# Designing a nanobody against the pyocin activator PrtN

The target is PrtN, a phage-related pyocin activator protein from Neisseriales, or possibly one domain of it: MSRTAFLLMAQYEKPLIPLESAAADFLGISARLAKERAAAGTLPFPTMRLADSQKAPRLVHVDDLAKWIDETREDARKQWERSQV

The starting binder is a 121-residue nanobody (VHH): QVQLVESGGGLVQAGDSLRLSCAASGLTVRKYFMGWFRQAPGREREFVASIGAGSDYTYGTDSVKGRFAISRDNAKNTMYLQMNSLKPEDTAVYYCAAVDRSSGLFEIIYWGQGTQVTVSS

Predicted starting complex, target first:
């Protein structure tokens, strides 16, 4: 578990985050669009349900969310470095 | 100034129990999200367990689940890690951590200096 994952757990106080919350906080998209992208496999992180039910919420594990955040941060740092002399 | 001081580490045999303490000063343990990490030689520091600031929700990584229990004593301003059924793979330096979100701008992690736990077979 990364430092970013630990900080996410400090924010959410649980290891599994509702997709609606993660989508709003990190992607700036609606719950409806987040669900559509989850079903299509086009979110930048995996999602899961803990029960075999369409009523079960989609969840994101803090480790997977943190991995995506850290990779995005690294890409942004590389872009910033290319713009420096 | 925030200070976290771990204690209670030592050399034990597989199957033994050990209780780690994290004494805090400069913060109130009941108000902070806190946790334990460990680092074995040649490996990255890894998460062990956490305790919530407001809910007392606890979470432990799969490798320690059912064996380790995190708790705190607000009167002593101390967080604990009870380690039962210790295995040689639990050998590491154990660090406590606290997350400060009070700035409103970013989160700061305070770290202790660590306590060594060695589990012999």
């Amino acid at each position: 578990m990364s430092r970013t994952a630990f900080l996410l757990m400090a924010q959410y106080e649980k290891p599994l985050i509702p997709l609606e919350s993660a989508a709003a906080d990190f992607l700036g998209i609606s719950a409806r669009l987040a669900k559509e992208r989850a079903a299509a496999g086009t979110l930048p992180f995996p999602t899961m349900r803990l029960a075999d039910s369409q009523k079960a919420p989609r969840l994101v594990h803090v480790d997977d969310l943190a991995k995506w955040i850290d990779e995005t941060r690294e890409d942004a740092r590389k872009q910033w470095e290319r713009s420096q002399v | 100034q925030v200070q976290l001081v771990e204690s209670g580490g030592g050399l034990v045999q597989a199957g033994d129990s050990l209780r780690l303490s994290c004494a805090a000063s400069g913060l109130t343990v009941r108000k902070y999200f806190m946790g334990w990490f460990r680092q074995a030689p040649g490996r990255e520091r890894e998460f062990v367990a956490s305790i919530g600031a407001g809910s007392d929700y606890t979470y432990g990584t799969d490798s320690v689940k059912g064996r380790f229990a995190i708790s705190r004593d607000n009167a002593k301003n101390t967080m604990y890690l009870q380690m039962n059924s210790l295995k040689p793979e639990d050998t590491a330096v154990y660090y406590c951590a606290a997350v400060d979100r009070s700035s409103g701008l970013f989160e700061i992690i305070y770290w202790g200096q660590g306590t060594q736990v060695t589990v012999s077979s």

The site centers on the target's N-terminal helix, including Arg3, Thr4 and Phe6 through Gln11. Around it lie loop residues Met1, Glu13, Lys14 and Pro15, helical Phe26 and Ile69, and His61 on a strand. Numbering runs sequentially along each chain, without an antibody scheme.

Every structure here is a prediction, and the binding verdicts are computed from those structures rather than measured. Each design modifies the current lead, initially the starting nanobody, and is compared with it.

## Design 1

Ser55 to Gly in CDR2 and Ile109 to Leu in CDR3 leave predicted binding essentially unchanged. Neither this design nor the starting nanobody docks reliably, so there are no contacts to compare. The starting sequence stays the lead.

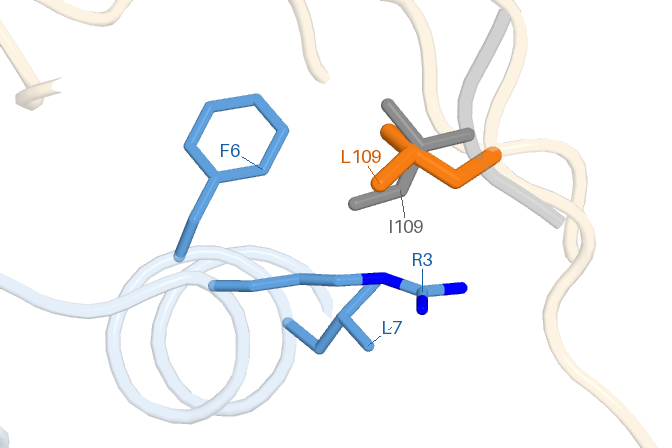
Ile109 to Leu, with the old side chain in gray, the new one in orange and target Arg3, Phe6 and Leu7 in blue. In every panel, a dashed line is a polar contact in that particular model; a bond that most other predictions lack is treated as absent in the text.

## Design 2

Ala53 to His and Tyr59 to Phe in CDR2, with Val99 to Arg and Arg101 to Pro in CDR3, give a predicted loss. The binder's position remains uncertain, so contacts cannot identify the cause. None is kept.

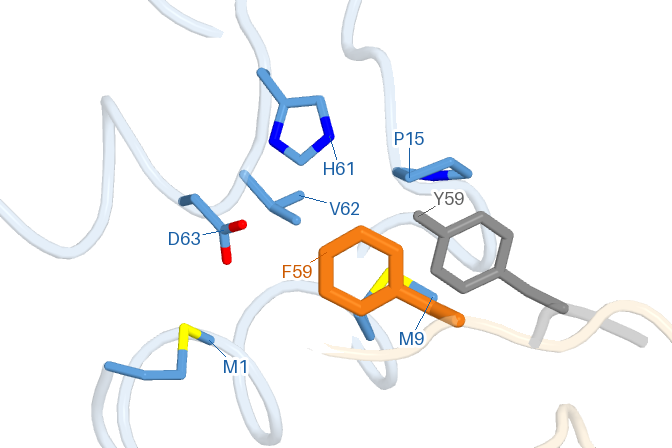
Tyr59 to Phe, with target residues including Met1, Met9, Pro15 and His61.

## Design 3

Phe33 to Arg in CDR1 is disfavored by the calculation. It trades an aromatic ring for a flexible, charged chain, but without a dependable complex no specific contact can be blamed. Phe33 stays.

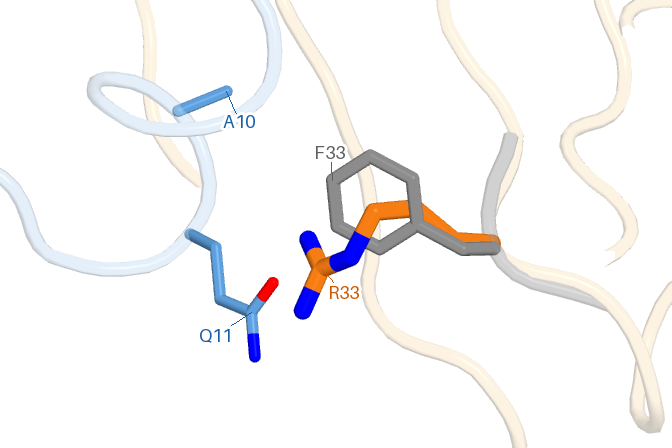
Phe33 to Arg beside target Ala10 and Gln11, with the old binder laid onto the new pose.

## Design 4

With Gly104 to Asn in CDR3, the nanobody is about as likely to bind as before, by the model. The added amide finds no consistent partner on the target, and the lead is unchanged.

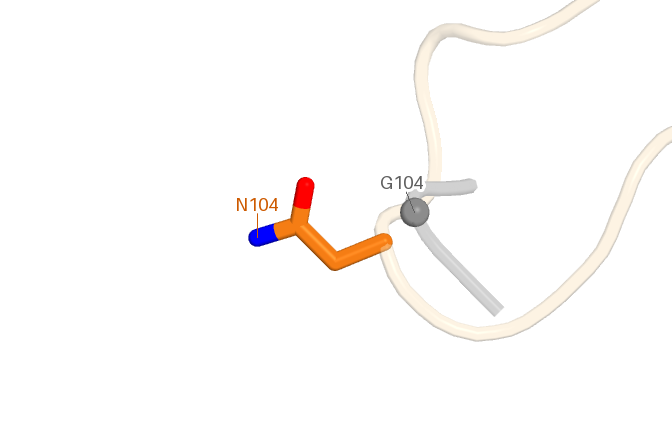
Gly104 to Asn, with no target residue near enough to draw.

## Design 5

Gly52 to Phe, Ala53 to Val and Gly54 to Asn in CDR2, together with Gly104 to Asn, bring a predicted gain. A defined interface now appears. Phe52 rests against target Met9, Glu13 and Lys14, while Asn54 touches Glu13 and hydrogen-bonds to it. Val53 and Asn104 make no lasting contact.

A ring offers a broad surface to methionine and to the aliphatic stems of charged residues, which glycine cannot do. Since Asn104 alone changed little, the CDR2 substitutions probably matter most, though this design does not separate them. All four enter the current lead.

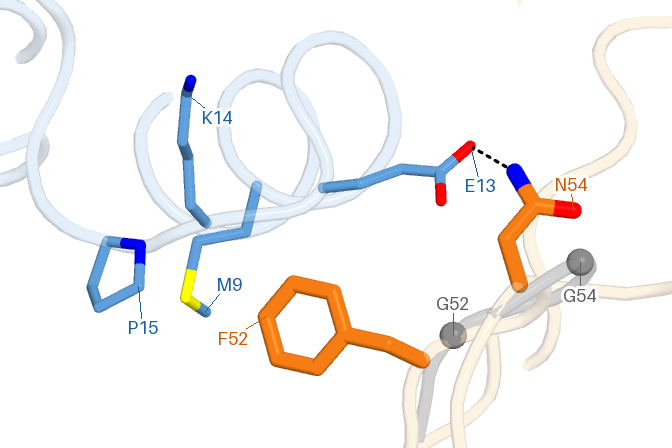
Gly52 to Phe and Gly54 to Asn, with target Met9, Glu13, Lys14 and Pro15.

## Design 6

Predicted binding is reduced by Ala97 to Trp, at the base of CDR3. The alanine sits against target Phe6, and with tryptophan the model no longer places the binder reliably. There is probably too little room for an indole, so Ala97 is retained.

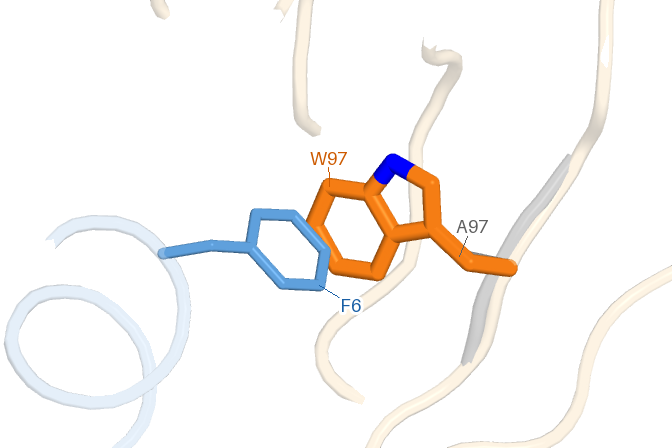
Ala97 to Trp beside target Phe6, with the variant laid onto the earlier design's pose.

## Design 7

Phe33 to Asp with Tyr59 to Ser produces a large predicted loss. In the current lead, Phe33 covers target Phe6, Met9 and Ala10, while Tyr59 lies against Met1, Met9 and Pro15 and hydrogen-bonds to His61. The variant has no settled binding mode. Small polar groups plausibly fail to cover this hydrophobic surface, but either substitution could be responsible. Both are dropped.

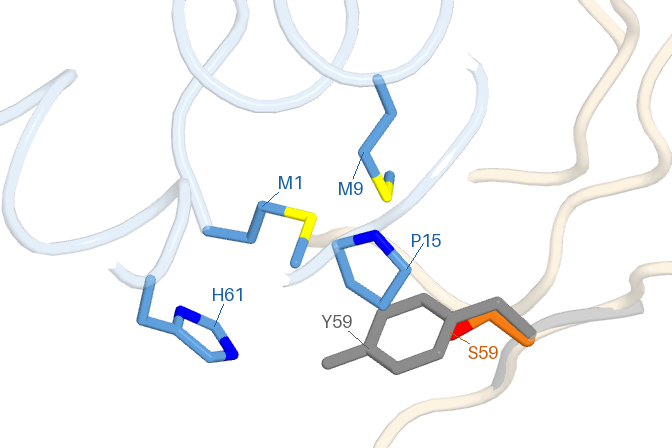
Tyr59 to Ser near target Met1, Met9, Pro15 and His61, with the variant laid onto the earlier design's pose.

## Design 8

Tyr57 to Glu in CDR2 makes the nanobody more likely to bind, by the model. The tyrosine only grazes target Pro15, and the glutamate has no persistent contact, so the contacts do not explain the improvement. Glu57 is carried forward.

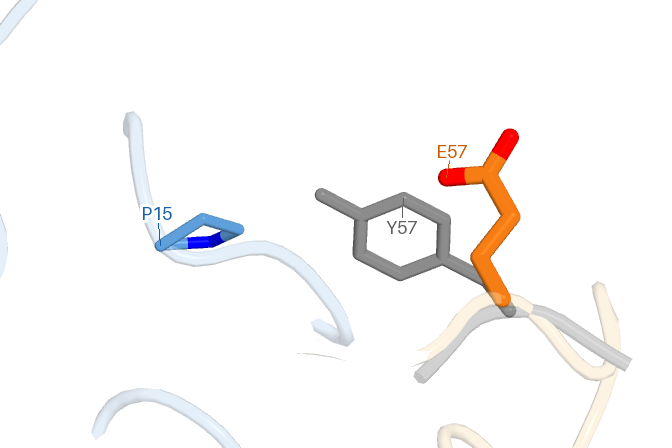
Tyr57 to Glu, with target Pro15.

## Design 9

The combination of Phe33 to Ile, Phe52 to Met, Val99 to Trp and Ile109 to Leu is strongly disfavored by the calculation. All four positions touch the target in the current lead. Besides the two phenylalanines, Val99 meets target Phe6, Leu7 and Ala10, and Ile109 meets Arg3 and Leu7.

Reliable docking disappears even though every replacement is hydrophobic. This suggests that shape matters as well as greasiness, without singling out a position. The lead stands.

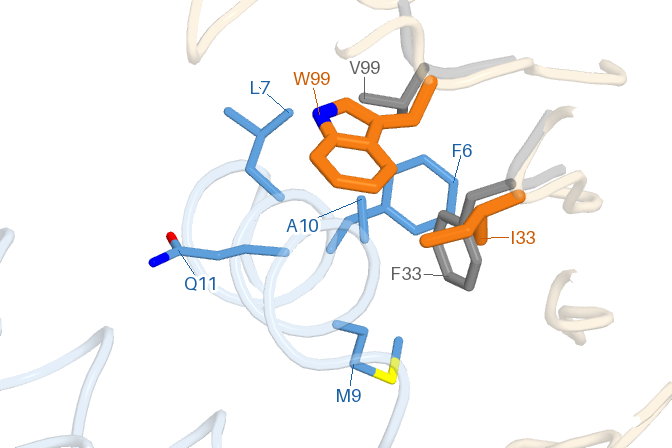
Val99 to Trp and Phe33 to Ile near target Phe6, Leu7, Met9, Ala10 and Gln11, with the variant laid onto the earlier design's pose.

## Design 10

Ile109 to Trp gives a predicted loss. The indole keeps isoleucine's contacts with target Arg3 and Leu7 and also reaches Phe6. Elsewhere, binder Arg101 gains a hydrogen bond to the backbone of target Ala10, but binder Ala97 loses touch with Phe6. The larger ring may disturb the fit around Phe6 more than it helps. Ile109 stays.

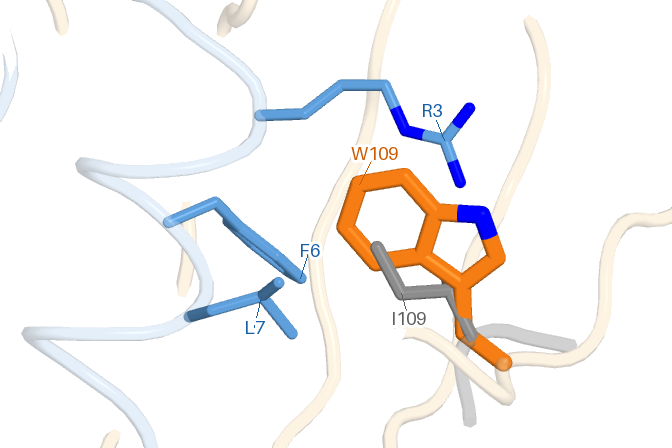
Ile109 to Trp, with target Arg3, Phe6 and Leu7.

## Design 11

With Phe52 to Ile, predicted binding is sharply reduced. The ring spans target Met9, Glu13, Lys14 and Pro15, whereas the isoleucine variant cannot be placed with confidence. This single substitution isolates the importance of Phe52: a shorter, branched side chain apparently cannot cover the same surface. Phenylalanine is retained.

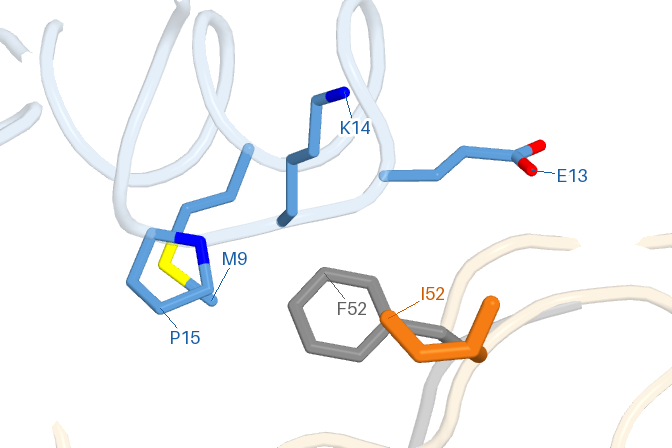
Phe52 to Ile, with target Met9, Glu13, Lys14 and Pro15.

## Design 12

Ser103 to Ala and Glu107 to Ser, both in CDR3, are favored by the calculation. Ala103 nestles against target Ala10, where serine had no steady partner. Position 107 exchanges a contact with target Leu7 for a hydrogen bond from its backbone to Arg3.

Nearby, binder Leu105 now reaches target Thr4, Leu8 and Phe26, while binder Arg101 leaves Ala10 and Gln11. The pair seems to let the loop settle differently and bury more of its leucine. Neither substitution can take sole credit, and both join the current lead.

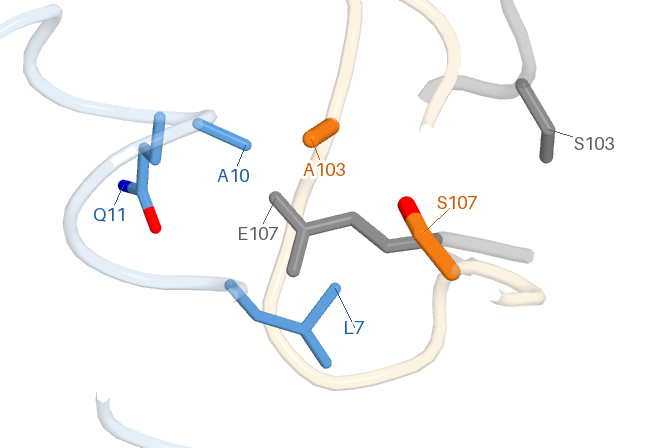
Glu107 to Ser and Ser103 to Ala, with target Leu7, Ala10 and Gln11.

## Design 13

Phe33 to Gly plus Ser107 to Asp leaves the nanobody far less likely to bind, by the model, and its placement becomes uncertain. Glycine removes the ring covering target Phe6, Met9 and Ala10. Aspartate adds charge where the binder's backbone bonds to target Arg3. The missing ring is a plausible cause, but the effects are not separated. Neither is adopted.

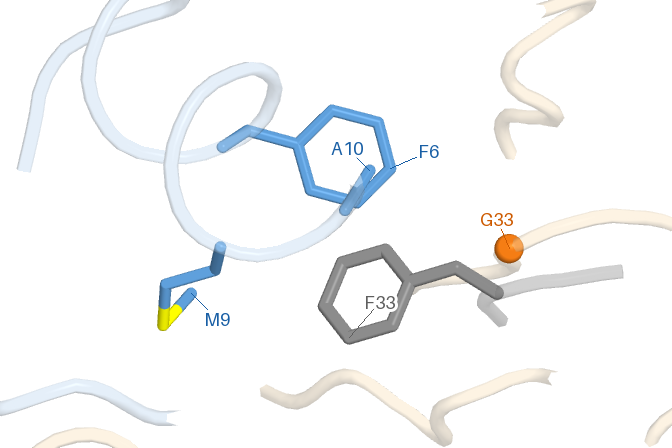
Phe33 to Gly, with target Phe6, Met9 and Ala10.

## Design 14

A large predicted loss follows Phe33 to Leu, Val53 to Pro, Ser107 to Gly and Ile109 to Glu. In the current lead, the backbones of Val53 and Ser107 hydrogen-bond to target Glu13 and Arg3, respectively, and Ile109 leans on Arg3, Phe6 and Leu7. No trustworthy complex remains.

Proline lacks a backbone NH, glutamate puts charge beside hydrophobic residues, and leucine offers less surface than phenylalanine. Any of these could contribute, and the set is discarded.

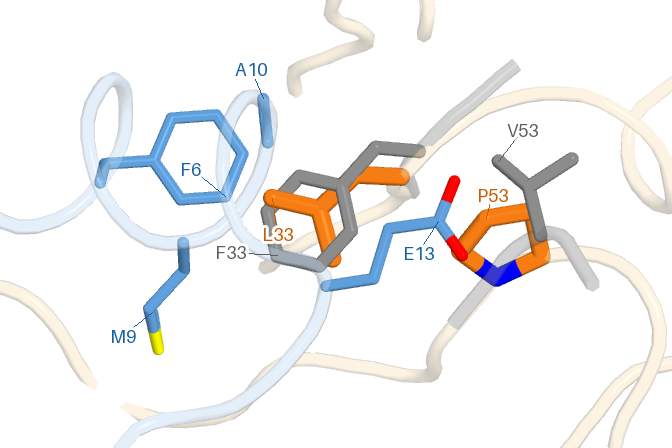
Phe33 to Leu and Val53 to Pro, with target Phe6, Met9, Ala10 and Glu13.

## Design 15

Predicted binding falls steeply with Phe52 to Val, Val53 to Ala, Asn54 to Gly and Val99 to Asp. The model loses the arrangement in which Phe52 covers the target loop and the backbones of residues 53 and 54 bond to target Glu13. Asp99 would also bring charge against target Phe6, Leu7 and Ala10. Design 11 suggests that losing the ring could be enough by itself. The lead is unchanged.

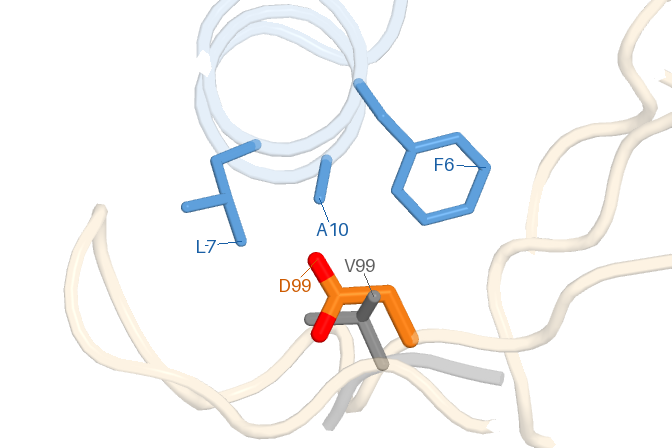
Val99 to Asp, with target Phe6, Leu7 and Ala10.

## Design 16

Ser50 to Arg and Phe52 to Ser in CDR2 are heavily disfavored by the calculation. Ser50 only brushes target Met9, and arginine might crowd that spot. Ser52 is too small to replace the ring's coverage, although the uncertain docking prevents a direct comparison of contacts. Both are left behind.

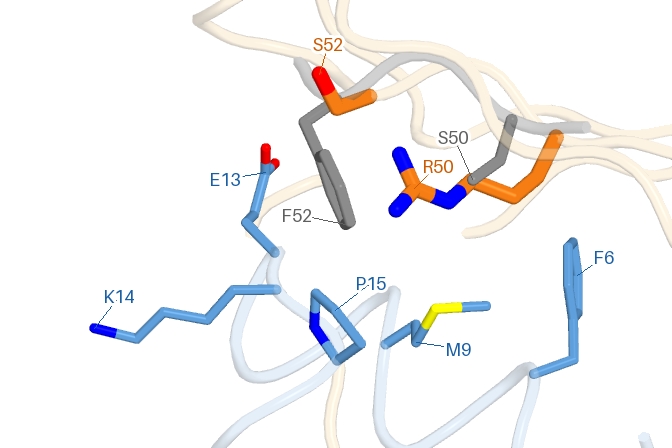
Phe52 to Ser and Ser50 to Arg, with target Phe6, Met9, Glu13, Lys14 and Pro15.

## Design 17

Phe52 to Pro causes a large predicted loss. Proline still touches target Glu13 but gives up Met9, Lys14 and Pro15. The effect extends to CDR3, where Leu105 loses target Thr4 and Ile69, and Ser107 loses its bond to Arg3.

Binder Arg101 gains a salt bridge with target Glu13 and a hydrogen bond to the backbone of Ala10, but these evidently do not compensate. Phe52 stays.

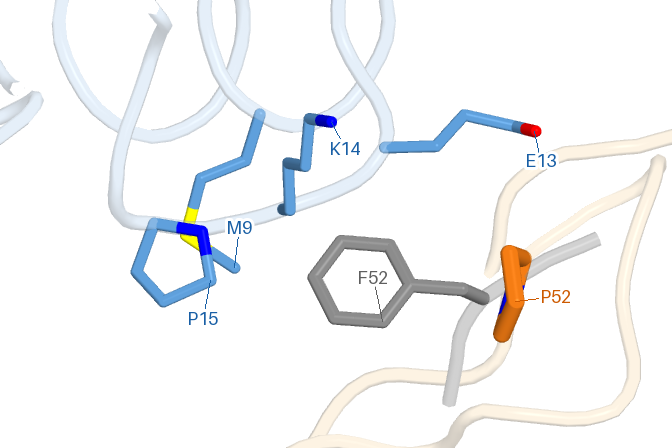
Phe52 to Pro, with target Met9, Glu13, Lys14 and Pro15.

## Design 18

With Ala97 to Ser and Ser102 to Pro in CDR3, predicted binding is improved. Ser97 is small and keeps the contact with target Phe6, while position 102 makes no steady contact before or after. Binder Arg101 gains hydrogen bonds to the backbone of target Ala10 and Gln11. In CDR2, Val53 now leans on target Glu13 in place of Asn54.

Proline may stiffen the loop and help position Arg101, but neither substitution is tested alone. Both are kept.

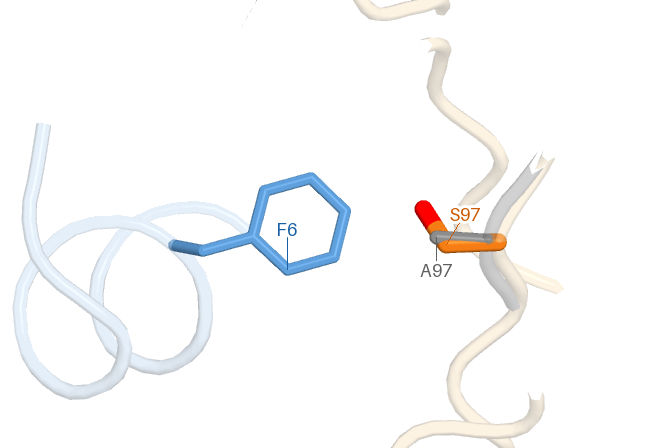
Ala97 to Ser, with target Phe6.

## What this target wants from a binder

Design 18 is the best overall, with a confidently modelled interface and far better predicted binding than the start. It combines the substitutions from designs 5, 8, 12 and 18.

Its sequence is: QVQLVESGGGLVQAGDSLRLSCAASGLTVRKYFMGWFRQAPGREREFVASIFVNSDETYGTDSVKGRFAISRDNAKNTMYLQMNSLKPEDTAVYYCSAVDRPANLFSIIYWGQGTQVTVSS

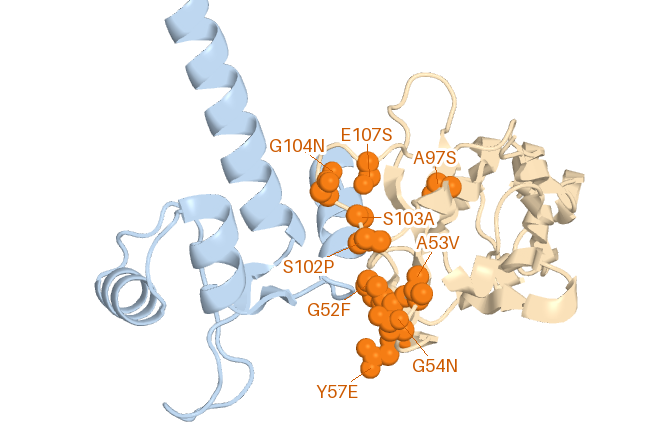
The final complex, with the target in pale blue, the binder in pale orange and side chains that differ from the start as orange spheres.

The predictions favor close hydrophobic coverage of the target's N-terminal helix and the loop after it. The clearest preference is for binder Phe52 across target Met9, Glu13, Lys14 and Pro15. Binder Phe33, framework Phe37 and Phe47, and Tyr59 extend the aromatic cover over target Phe6 and Met9, with Tyr59 also bonding to His61. Every design replacing Phe33 fares worse, though most carry other substitutions.

In CDR3, the favored arrangement has a small residue at 97, Ala103 against target Ala10, and aliphatic Val99 and Ile109 against target Phe6 and Leu7. Binder Leu105 reaches target Thr4, Leu7, Leu8, Phe26 and Ile69.

Polar contacts complete the modelled interface. The binder's backbone bonds to target Glu13 at positions 53 and 54, and to Arg3 at 107. Binder Arg101 pairs with Glu13 and bonds to the backbone of Ala10 and Gln11. Glu57 is preferred over tyrosine for reasons the contacts leave open.

The calculations argue against tryptophan at 97 or 109, against giving up the ring at 52 and, less directly, against charge at 33, 99 or 109. In these predictions, an added hydrogen bond or salt bridge does not make up for disrupted packing.